# Side-chain swaps in a minibinder against a cyanobacterial nucleotidyl transferase domain protein

The target was a polymerase nucleotidyl transferase domain-containing protein from Cyanophyceae.

Target sequence: MNFTSSTSYHPQAEDTSIEADIYLFNRLRQLSFKDRLEIFAAHDRGVKKLSLAGVKMRNREAPIETIRLHFARAVLGDKFPEGFQPKGTDEKMWIQDSIALAGELHQIFESVNILYYVSGGVASSIHGEARSTRDLDLVISLEVGRVNIVVQTLETAGFYCLALSVENIKQGRERSLSITHTVTIANADLIIMDNSAFAISQMSRRILALVEGVSPFWVASREDMVLQKLMWGRGSQS

Starting binder: MSEEEKEILKILTSAFFTYKRLFGSAKRAKEELKRTVKVFFPEVDIDDISEDLDDEEFLLRLAKKLSEFSERQR

In silico complex, binder last:
């Protein structure tokens, strides 16, 4: 127990050596871009398979709808939205990874002409950085006048959008919307970009990830991922 | 081996090879797999399964522990 916690900087835990982090990072950078995407997607699906196995073991004779709710609770954790009621009985739909979700959201946002890019841990993994979370974060360009049509489009595609959050966004009280698919139980956080020159520039530098066998999606540039990490490391997000 | 234990072993084996590709080390892959299992099976004590075991033996023991947990839920 030592330390460095007085700064906004959030290093990895003390029992995780810097050398181990550098090794993992270099390992990911040696893989092709396609390999990194496939490994990340396979990891995400494997975690969901283990979760489902555990839910089934605890609920052997329960109807599928009960298993579905327990599974949703297990994989969503703290992100389980108030009032969320998952639908559908096809377990294969529940084993969806964040790369597949990004591809689905790509089609949706392109259909309504919403600029976006994948950021956060998924983007970091794509650029070969270690210890990314499985959470899917999108930065979106969304004017208040377009909120209703975008939410309606997402809901028509099967996503649950918390009505209070939508109202808070329309009133300027929130700048993020968590969306959860009612059939696949997959979750993404939509972060509405501000109008700063920096935010506009980051959107203009987004890169289209085109990989054989993977649905395309926009992702933050490597340069902007580095900048975002430096800004997060200073704790500017209070 | 029961059908459930076979299914558990299949899931664990797939996850192990995914981790092995990611980390480049069988030992690190086993450590990460144990961490993942602890998240979804916190009731099961798996700390006594050594990462130094042969890969197959490690996976078989892990699958057996999860299968035994499953039987206790009956």
């Amino acid at each position: 127990m030592n330390f460095t916690s007085s700064t906004s900087y959030h290093p990895q835990a003390e029992d995780t050596s810097i050398e181990a982090d550098i090794y993992l990072f270099n390992r990911l950078r040696q893989l092709s871009f396609k390999d990194r995407l496939e490994i990340f997607a396979a990891h995400d699906r494997g975690v969901k398979k283990l979760s489902l196995a555990g839910v089934k073991m605890r609920n052997r004779e329960a109807p599928i709808e009960t298993i579905r709710l327990h599974f949703a609770r297990a994989v969503l954790g703290d992100k389980f939205p108030e009032g969320f009621q998952p639908k559908g009985t096809d377990e294969k739909m529940w084993i969806q990874d964040s790369i597949a979700l990004a591809g689905e959201l790509h089609q949706i946002f392109e259909s309504v002409n919403i600029l976006y890019y994948v950021s956060g841990g998924v983007a970091s993994s794509i650029h070969g950085e270690a210890r990314s979370t499985r959470d899917l974060d999108l930065v979106i360009s969304l004017e208040v006048g377009r909120v209703n049509i975008v939410v309606q489009t997402l809901e028509t595609a099967g996503f649950y959008c918390l009505a209070l959050s939508v109202e808070n966004i329309k009133q300027g009280r929130e700048r993020s919307l968590s969306i959860t698919h009612t059939v696949t139980i997959a979750n993404a956080d939509l972060i509405i970009m501000d109008n700063s020159a920096f935010a506009i520039s980051q959107m203009s530098r987004r890169i289209l990830a085109l990989v054989e066998g993977v649905s395309p999606f926009w992702v933050a540039s490597r340069e902007d991922m580095v900048l975002q990490k430096l800004m997060w490391g200073r704790g500017s997000q209070s | 081996m029961s059908e459930e234990e076979k299914e558990i072993l299949k899931i664990l084996t797939s996850a192990f090879f995914t981790y092995k590709r990611l980390f480049g080390s069988a030992k690190r892959a086993k450590e990460e797999l144990k961490r993942t299992v602890k998240v979804f099976f916190p009731e099961v004590d798996i700390d006594d399964i050594s990462e130094d075991l042969d890969d197959e033996e490690f996976l078989l023991r892990l699958a057996k522990k999860l299968s035994e947990f499953s039987e206790r839920q009956r």

All structures and effects on binding described here were predicted by computer, and none was measured.

## Binder helix 1 and the C-terminal end

The first mutant, I8->F, ranked about level with the starting design, which remained the incumbent. In binder helix 1, I8 had rested against the target's M57. The phenylalanine lay against target A53 instead, and binder Q73 also lost touch with M57. The larger ring apparently traded one hydrophobic contact for another with no net benefit.

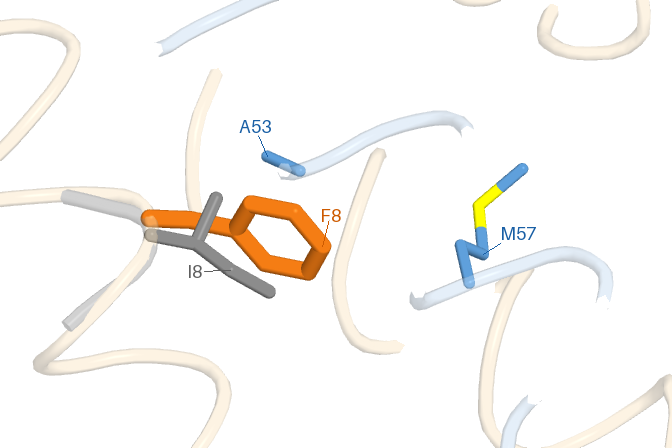
The I8->F swap beside target A53 and M57, with the old side chain in gray, the new one in orange and target residues in blue. The close-ups each come from a single predicted structure, whose polar contacts are dashed; the description keeps to bonds found in a majority of the models.

Farther along helix 1, L22->I left predicted affinity essentially unchanged and was not kept. Leucine had touched target L28 and I39, whereas isoleucine touched I39 and H43. The salt bridge from binder R21 to target D35 also disappeared. Moving the branch closer to the backbone seemed to rearrange the packing without improving it.

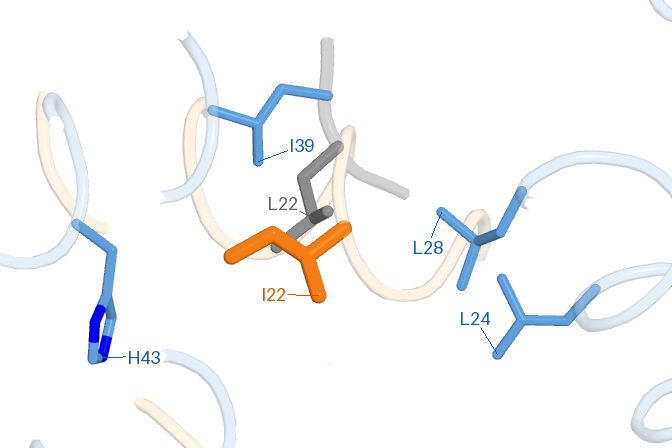
The L22->I swap with target L24, L28, I39 and H43.

F69->T, in helix 3, ranked lower than the incumbent. The phenylalanine had packed against target M57, a flexible, nonpolar side chain that pairs well with aromatic rings. The mutant could not be placed reliably on the target, so its contacts were unknown, but a small polar threonine was probably a poor cover for that methionine.

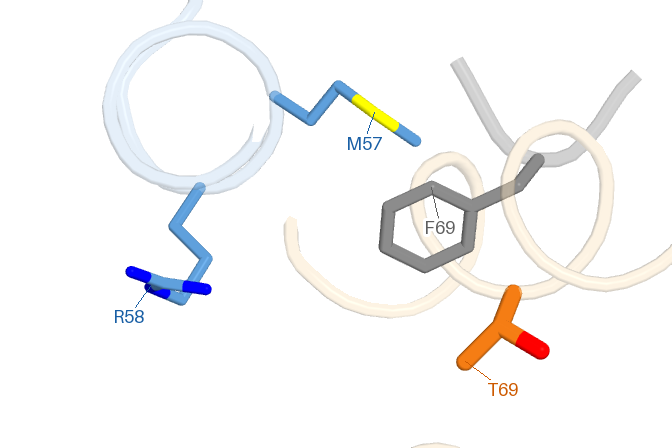
The F69->T swap with target M57 and R58.

Predicted affinity decreased sharply with R74->D, at the binder's C-terminus. R74 had lain against target R60 despite their shared positive charge. On charge alone aspartate would seem the better partner, yet the mutant had no dependable binding pose. The packing of the long arginine may have mattered more than the repulsion, though there were no new contacts to check that against.

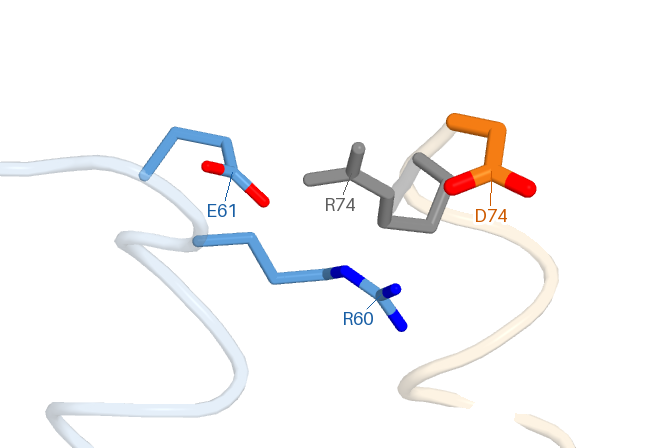
The R74->D swap with target R60 and E61.

## Helix 1 along the target's I39 to L50 stretch

I11->L ranked higher and became the incumbent. Leucine sat against target K49 and L50, just as isoleucine had, and the differences appeared elsewhere. Binder L22 gained a contact with target H43, binder F23 with target S132, and binder T36 with target V47, while binder R21 lost its salt bridge to target D35. One reading is that leucine's shape let the binder settle a little differently across the surface.

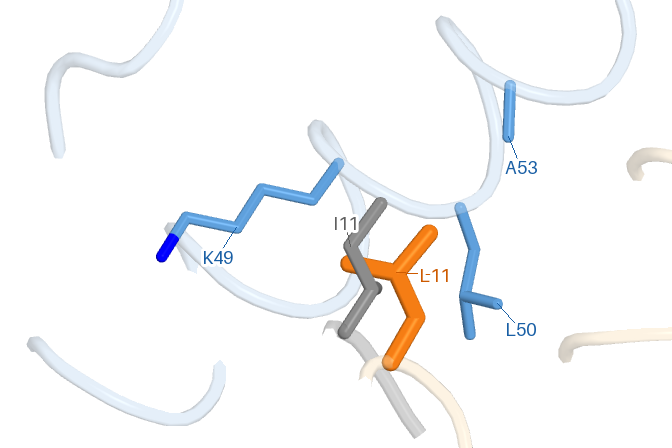
The I11->L swap with target K49, L50 and A53.

On that background, L22->M increased predicted affinity and was carried forward as well. Methionine kept leucine's partners, target I39 and H43, while binder T36 eased away from target V47. Those contacts alone did not explain the gain. An unbranched, flexible chain may have fitted this patch more closely than branched leucine or isoleucine, although isoleucine had been tried on the earlier background.

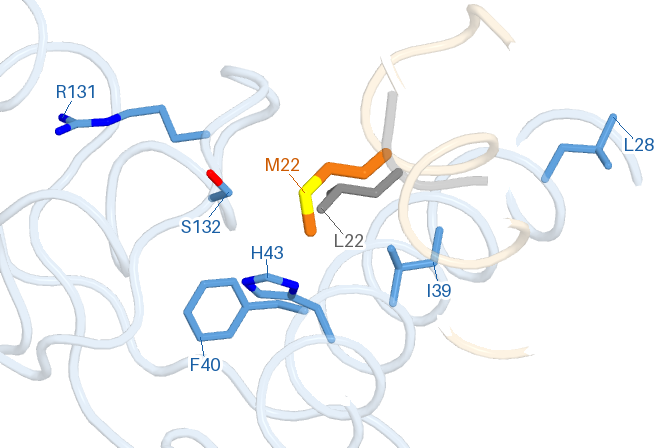
The L22->M swap with target L28, I39, F40, H43, R131 and S132.

## Helix 2, target V47 and the loop around S132

With T36->V, the ranking hardly moved, and the incumbent kept its threonine. T36 had only grazed target V47 and L50. Valine, which has a methyl in place of the hydroxyl, made fuller contact with V47, but that small hydrophobic addition apparently counted for little.

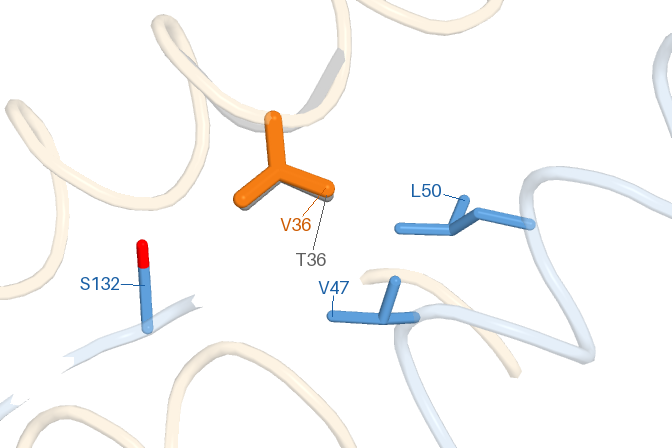
The T36->V swap with target V47, L50 and S132, with the old binder overlaid on the new pose.

The V39->E mutant ranked higher, so E39 joined L11 and M22 in the incumbent. Valine had made no consistent contact with the target, whereas the longer, negatively charged glutamate formed a salt bridge with R134 in a target loop. The gain most likely came from giving an idle position the reach and charge to pair with that arginine.

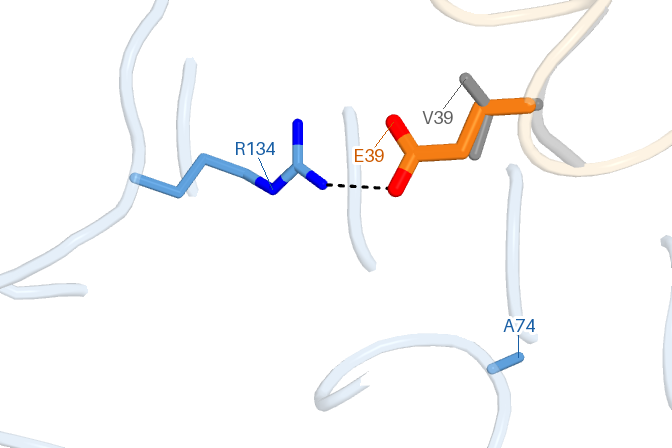
The V39->E swap with target A74 and R134.

At the same position, E39->S caused a large decrease in predicted affinity. Serine found no lasting partner, so the bridge to target R134 was gone, and the hydrogen bond from binder E32 to target S132 went with it. This suggested that E39 also helped hold helix 2 in place against the loop.

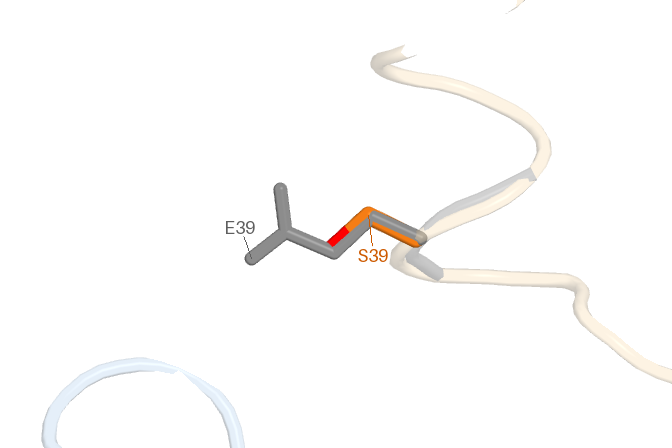
The E39->S swap, with the old binder overlaid on the new pose and no target residue near enough to be drawn.

E32->L ranked lower and was set aside. Leucine could not replace the glutamate's hydrogen bond to target S132 and only brushed target H43. Binder F23 also lost its contact with target R131. A polar link to the loop appeared to be worth more here than a hydrophobic side chain with little to lean on.

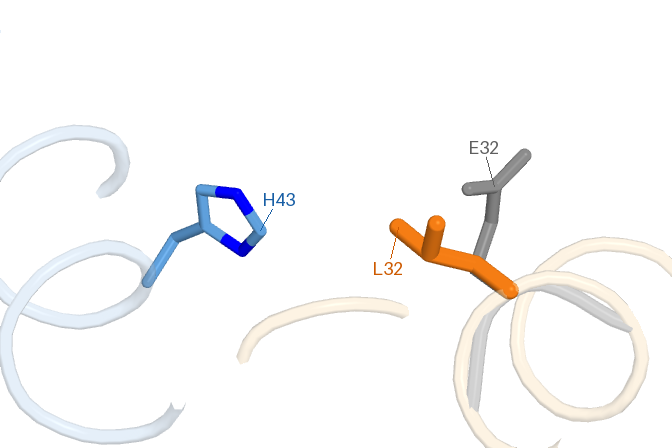
The E32->L swap with target H43, with the old binder overlaid on the new pose.

## The middle of helix 1, facing target L50

A15->K ranked far below the incumbent. The alanine had been in only light contact with target L50, and the lysine mutant gave no trustworthy pose to inspect. Plausibly, a long charged chain could not be accommodated against this largely nonpolar part of the target helix. A residue that makes little contact does not necessarily have room to grow.

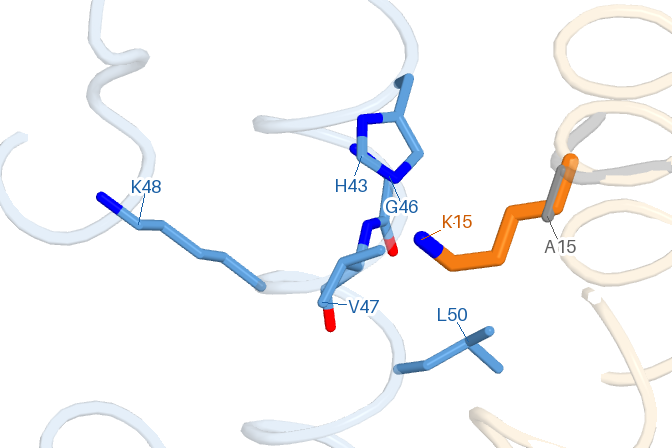
The A15->K swap with target H43, G46, V47, K48 and L50, with the mutant overlaid on the earlier design's pose.

Predicted affinity held about steady with L12->I, which was not adopted. Leucine had packed against target L50, while isoleucine scarcely reached it. Loosening that contact had no evident cost.

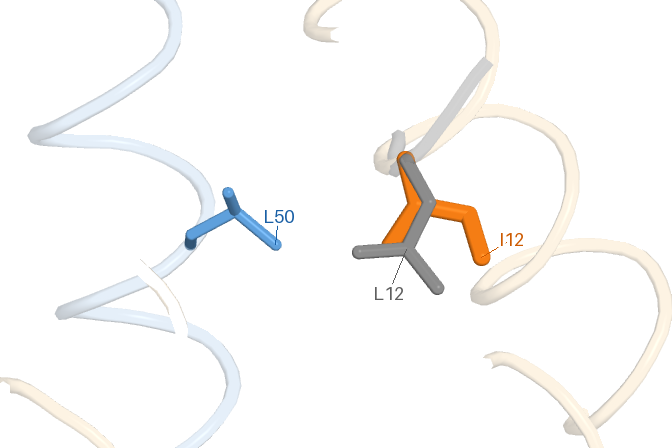
The L12->I swap with target L50.

L12->Q also ranked alongside the incumbent, so leucine stayed. Glutamine, like isoleucine, only skimmed target L50. Since both a branched hydrophobic residue and a polar one were tolerated, position 12 probably contributed little to the interface.

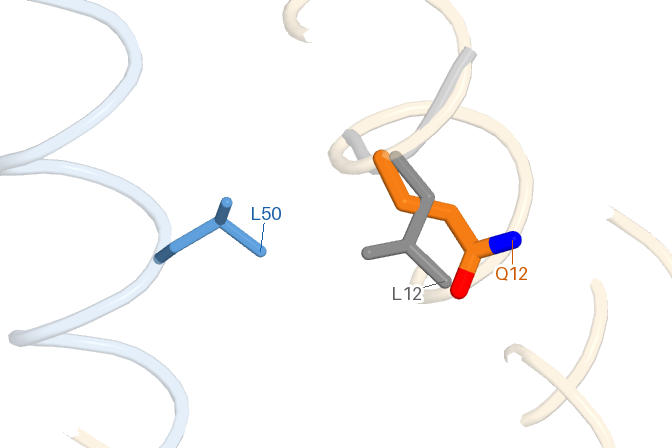
The L12->Q swap with target L50.

## Around target R134, H43 and M57

Back in helix 2, E39->K decreased predicted affinity. The salt bridge gave way to a positive charge close to target R134, consistent with a preference for an acidic residue: glutamate outranked valine, serine and lysine here. Charge alone did not explain why neutral serine had cost more than lysine, though the additional loss of binder E32's hydrogen bond in the serine mutant may have contributed.

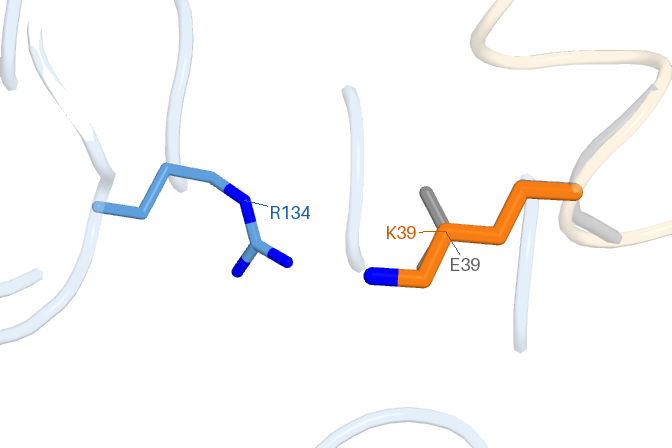
The E39->K swap with target R134, with the old binder overlaid on the new pose.

Y19->W, in helix 1, made no clear difference to the ranking and was not retained. Tyrosine had both packed against target H43 and hydrogen-bonded to it. Tryptophan gave up the hydrogen bond but spread across target H43, G46 and V47, and binder F41 picked up target A53. The broader packing may have roughly offset the lost polar contact.

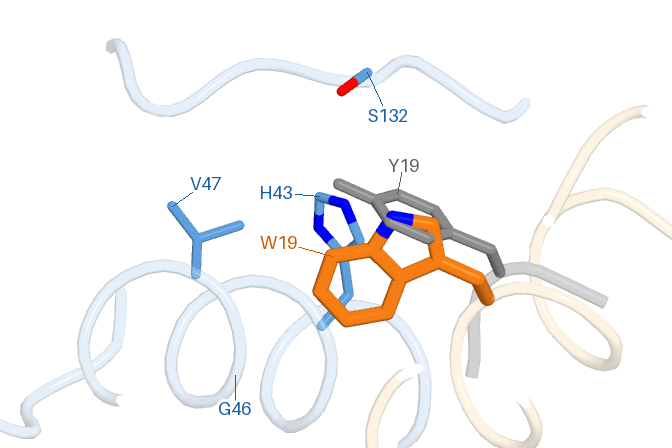
The Y19->W swap with target H43, G46, V47 and S132.

F41->Q, in the loop after helix 2, ranked much lower. The ring had covered target G54 and M57, but glutamine retained only G54. Polar links were lost elsewhere too: the hydrogen bonds from binder Y19 to target H43 and from binder E32 to target S132, and the salt bridge from binder E43 to target R58. Glycine leaves a shallow hollow on a helix that suits a flat ring, and F41 may have steadied the whole binder by sitting there.

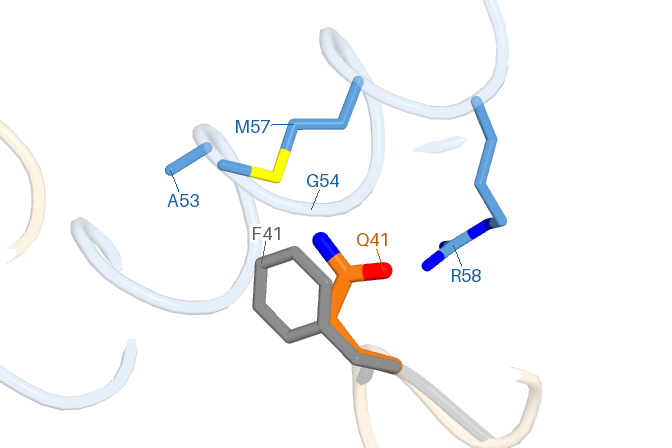
The F41->Q swap with target A53, G54, M57 and R58, with the old binder overlaid on the new pose.

## The interface as a whole

The best design was I11->L + L22->M + V39->E. It ranked far higher than the start, and its interface was predicted with confidence.

Final binder: MSEEEKEILKLLTSAFFTYKRMFGSAKRAKEELKRTVKEFFPEVDIDDISEDLDDEEFLLRLAKKLSEFSERQR

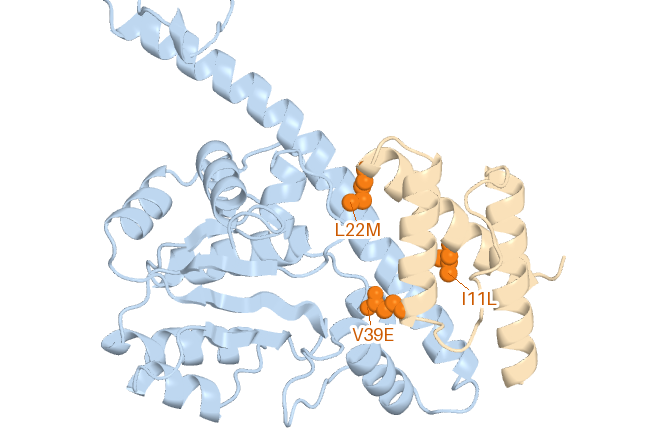
The whole final complex, with the target in pale blue, the binder in pale orange and the side chains that differ from the start as orange spheres.

The predictions favored hydrophobic coverage of the target's helical surface from I39 to M57. On the binder, that meant methionine at 22 against target I39, F40 and H43, leucine at 11 against target K49 and L50, and aromatic rings at 41 and 69 around target M57. Binder F40 also lay against this surface, but it was never varied.

They also favored polar partners for the target's loop, with glutamate at binder position 39 for target R134 and a hydrogen-bonding side chain such as glutamate at 32 for target S132. Binder positions 8, 12, 19 and 36 tolerated the swaps tried without benefiting from them.

By the same predictions, the binder changes to avoid were polar replacements for F41 or F69, lysine in place of the small A15, serine or lysine at 39, leucine at 32, and aspartate at 74, however attractive its charge looked beside target R60.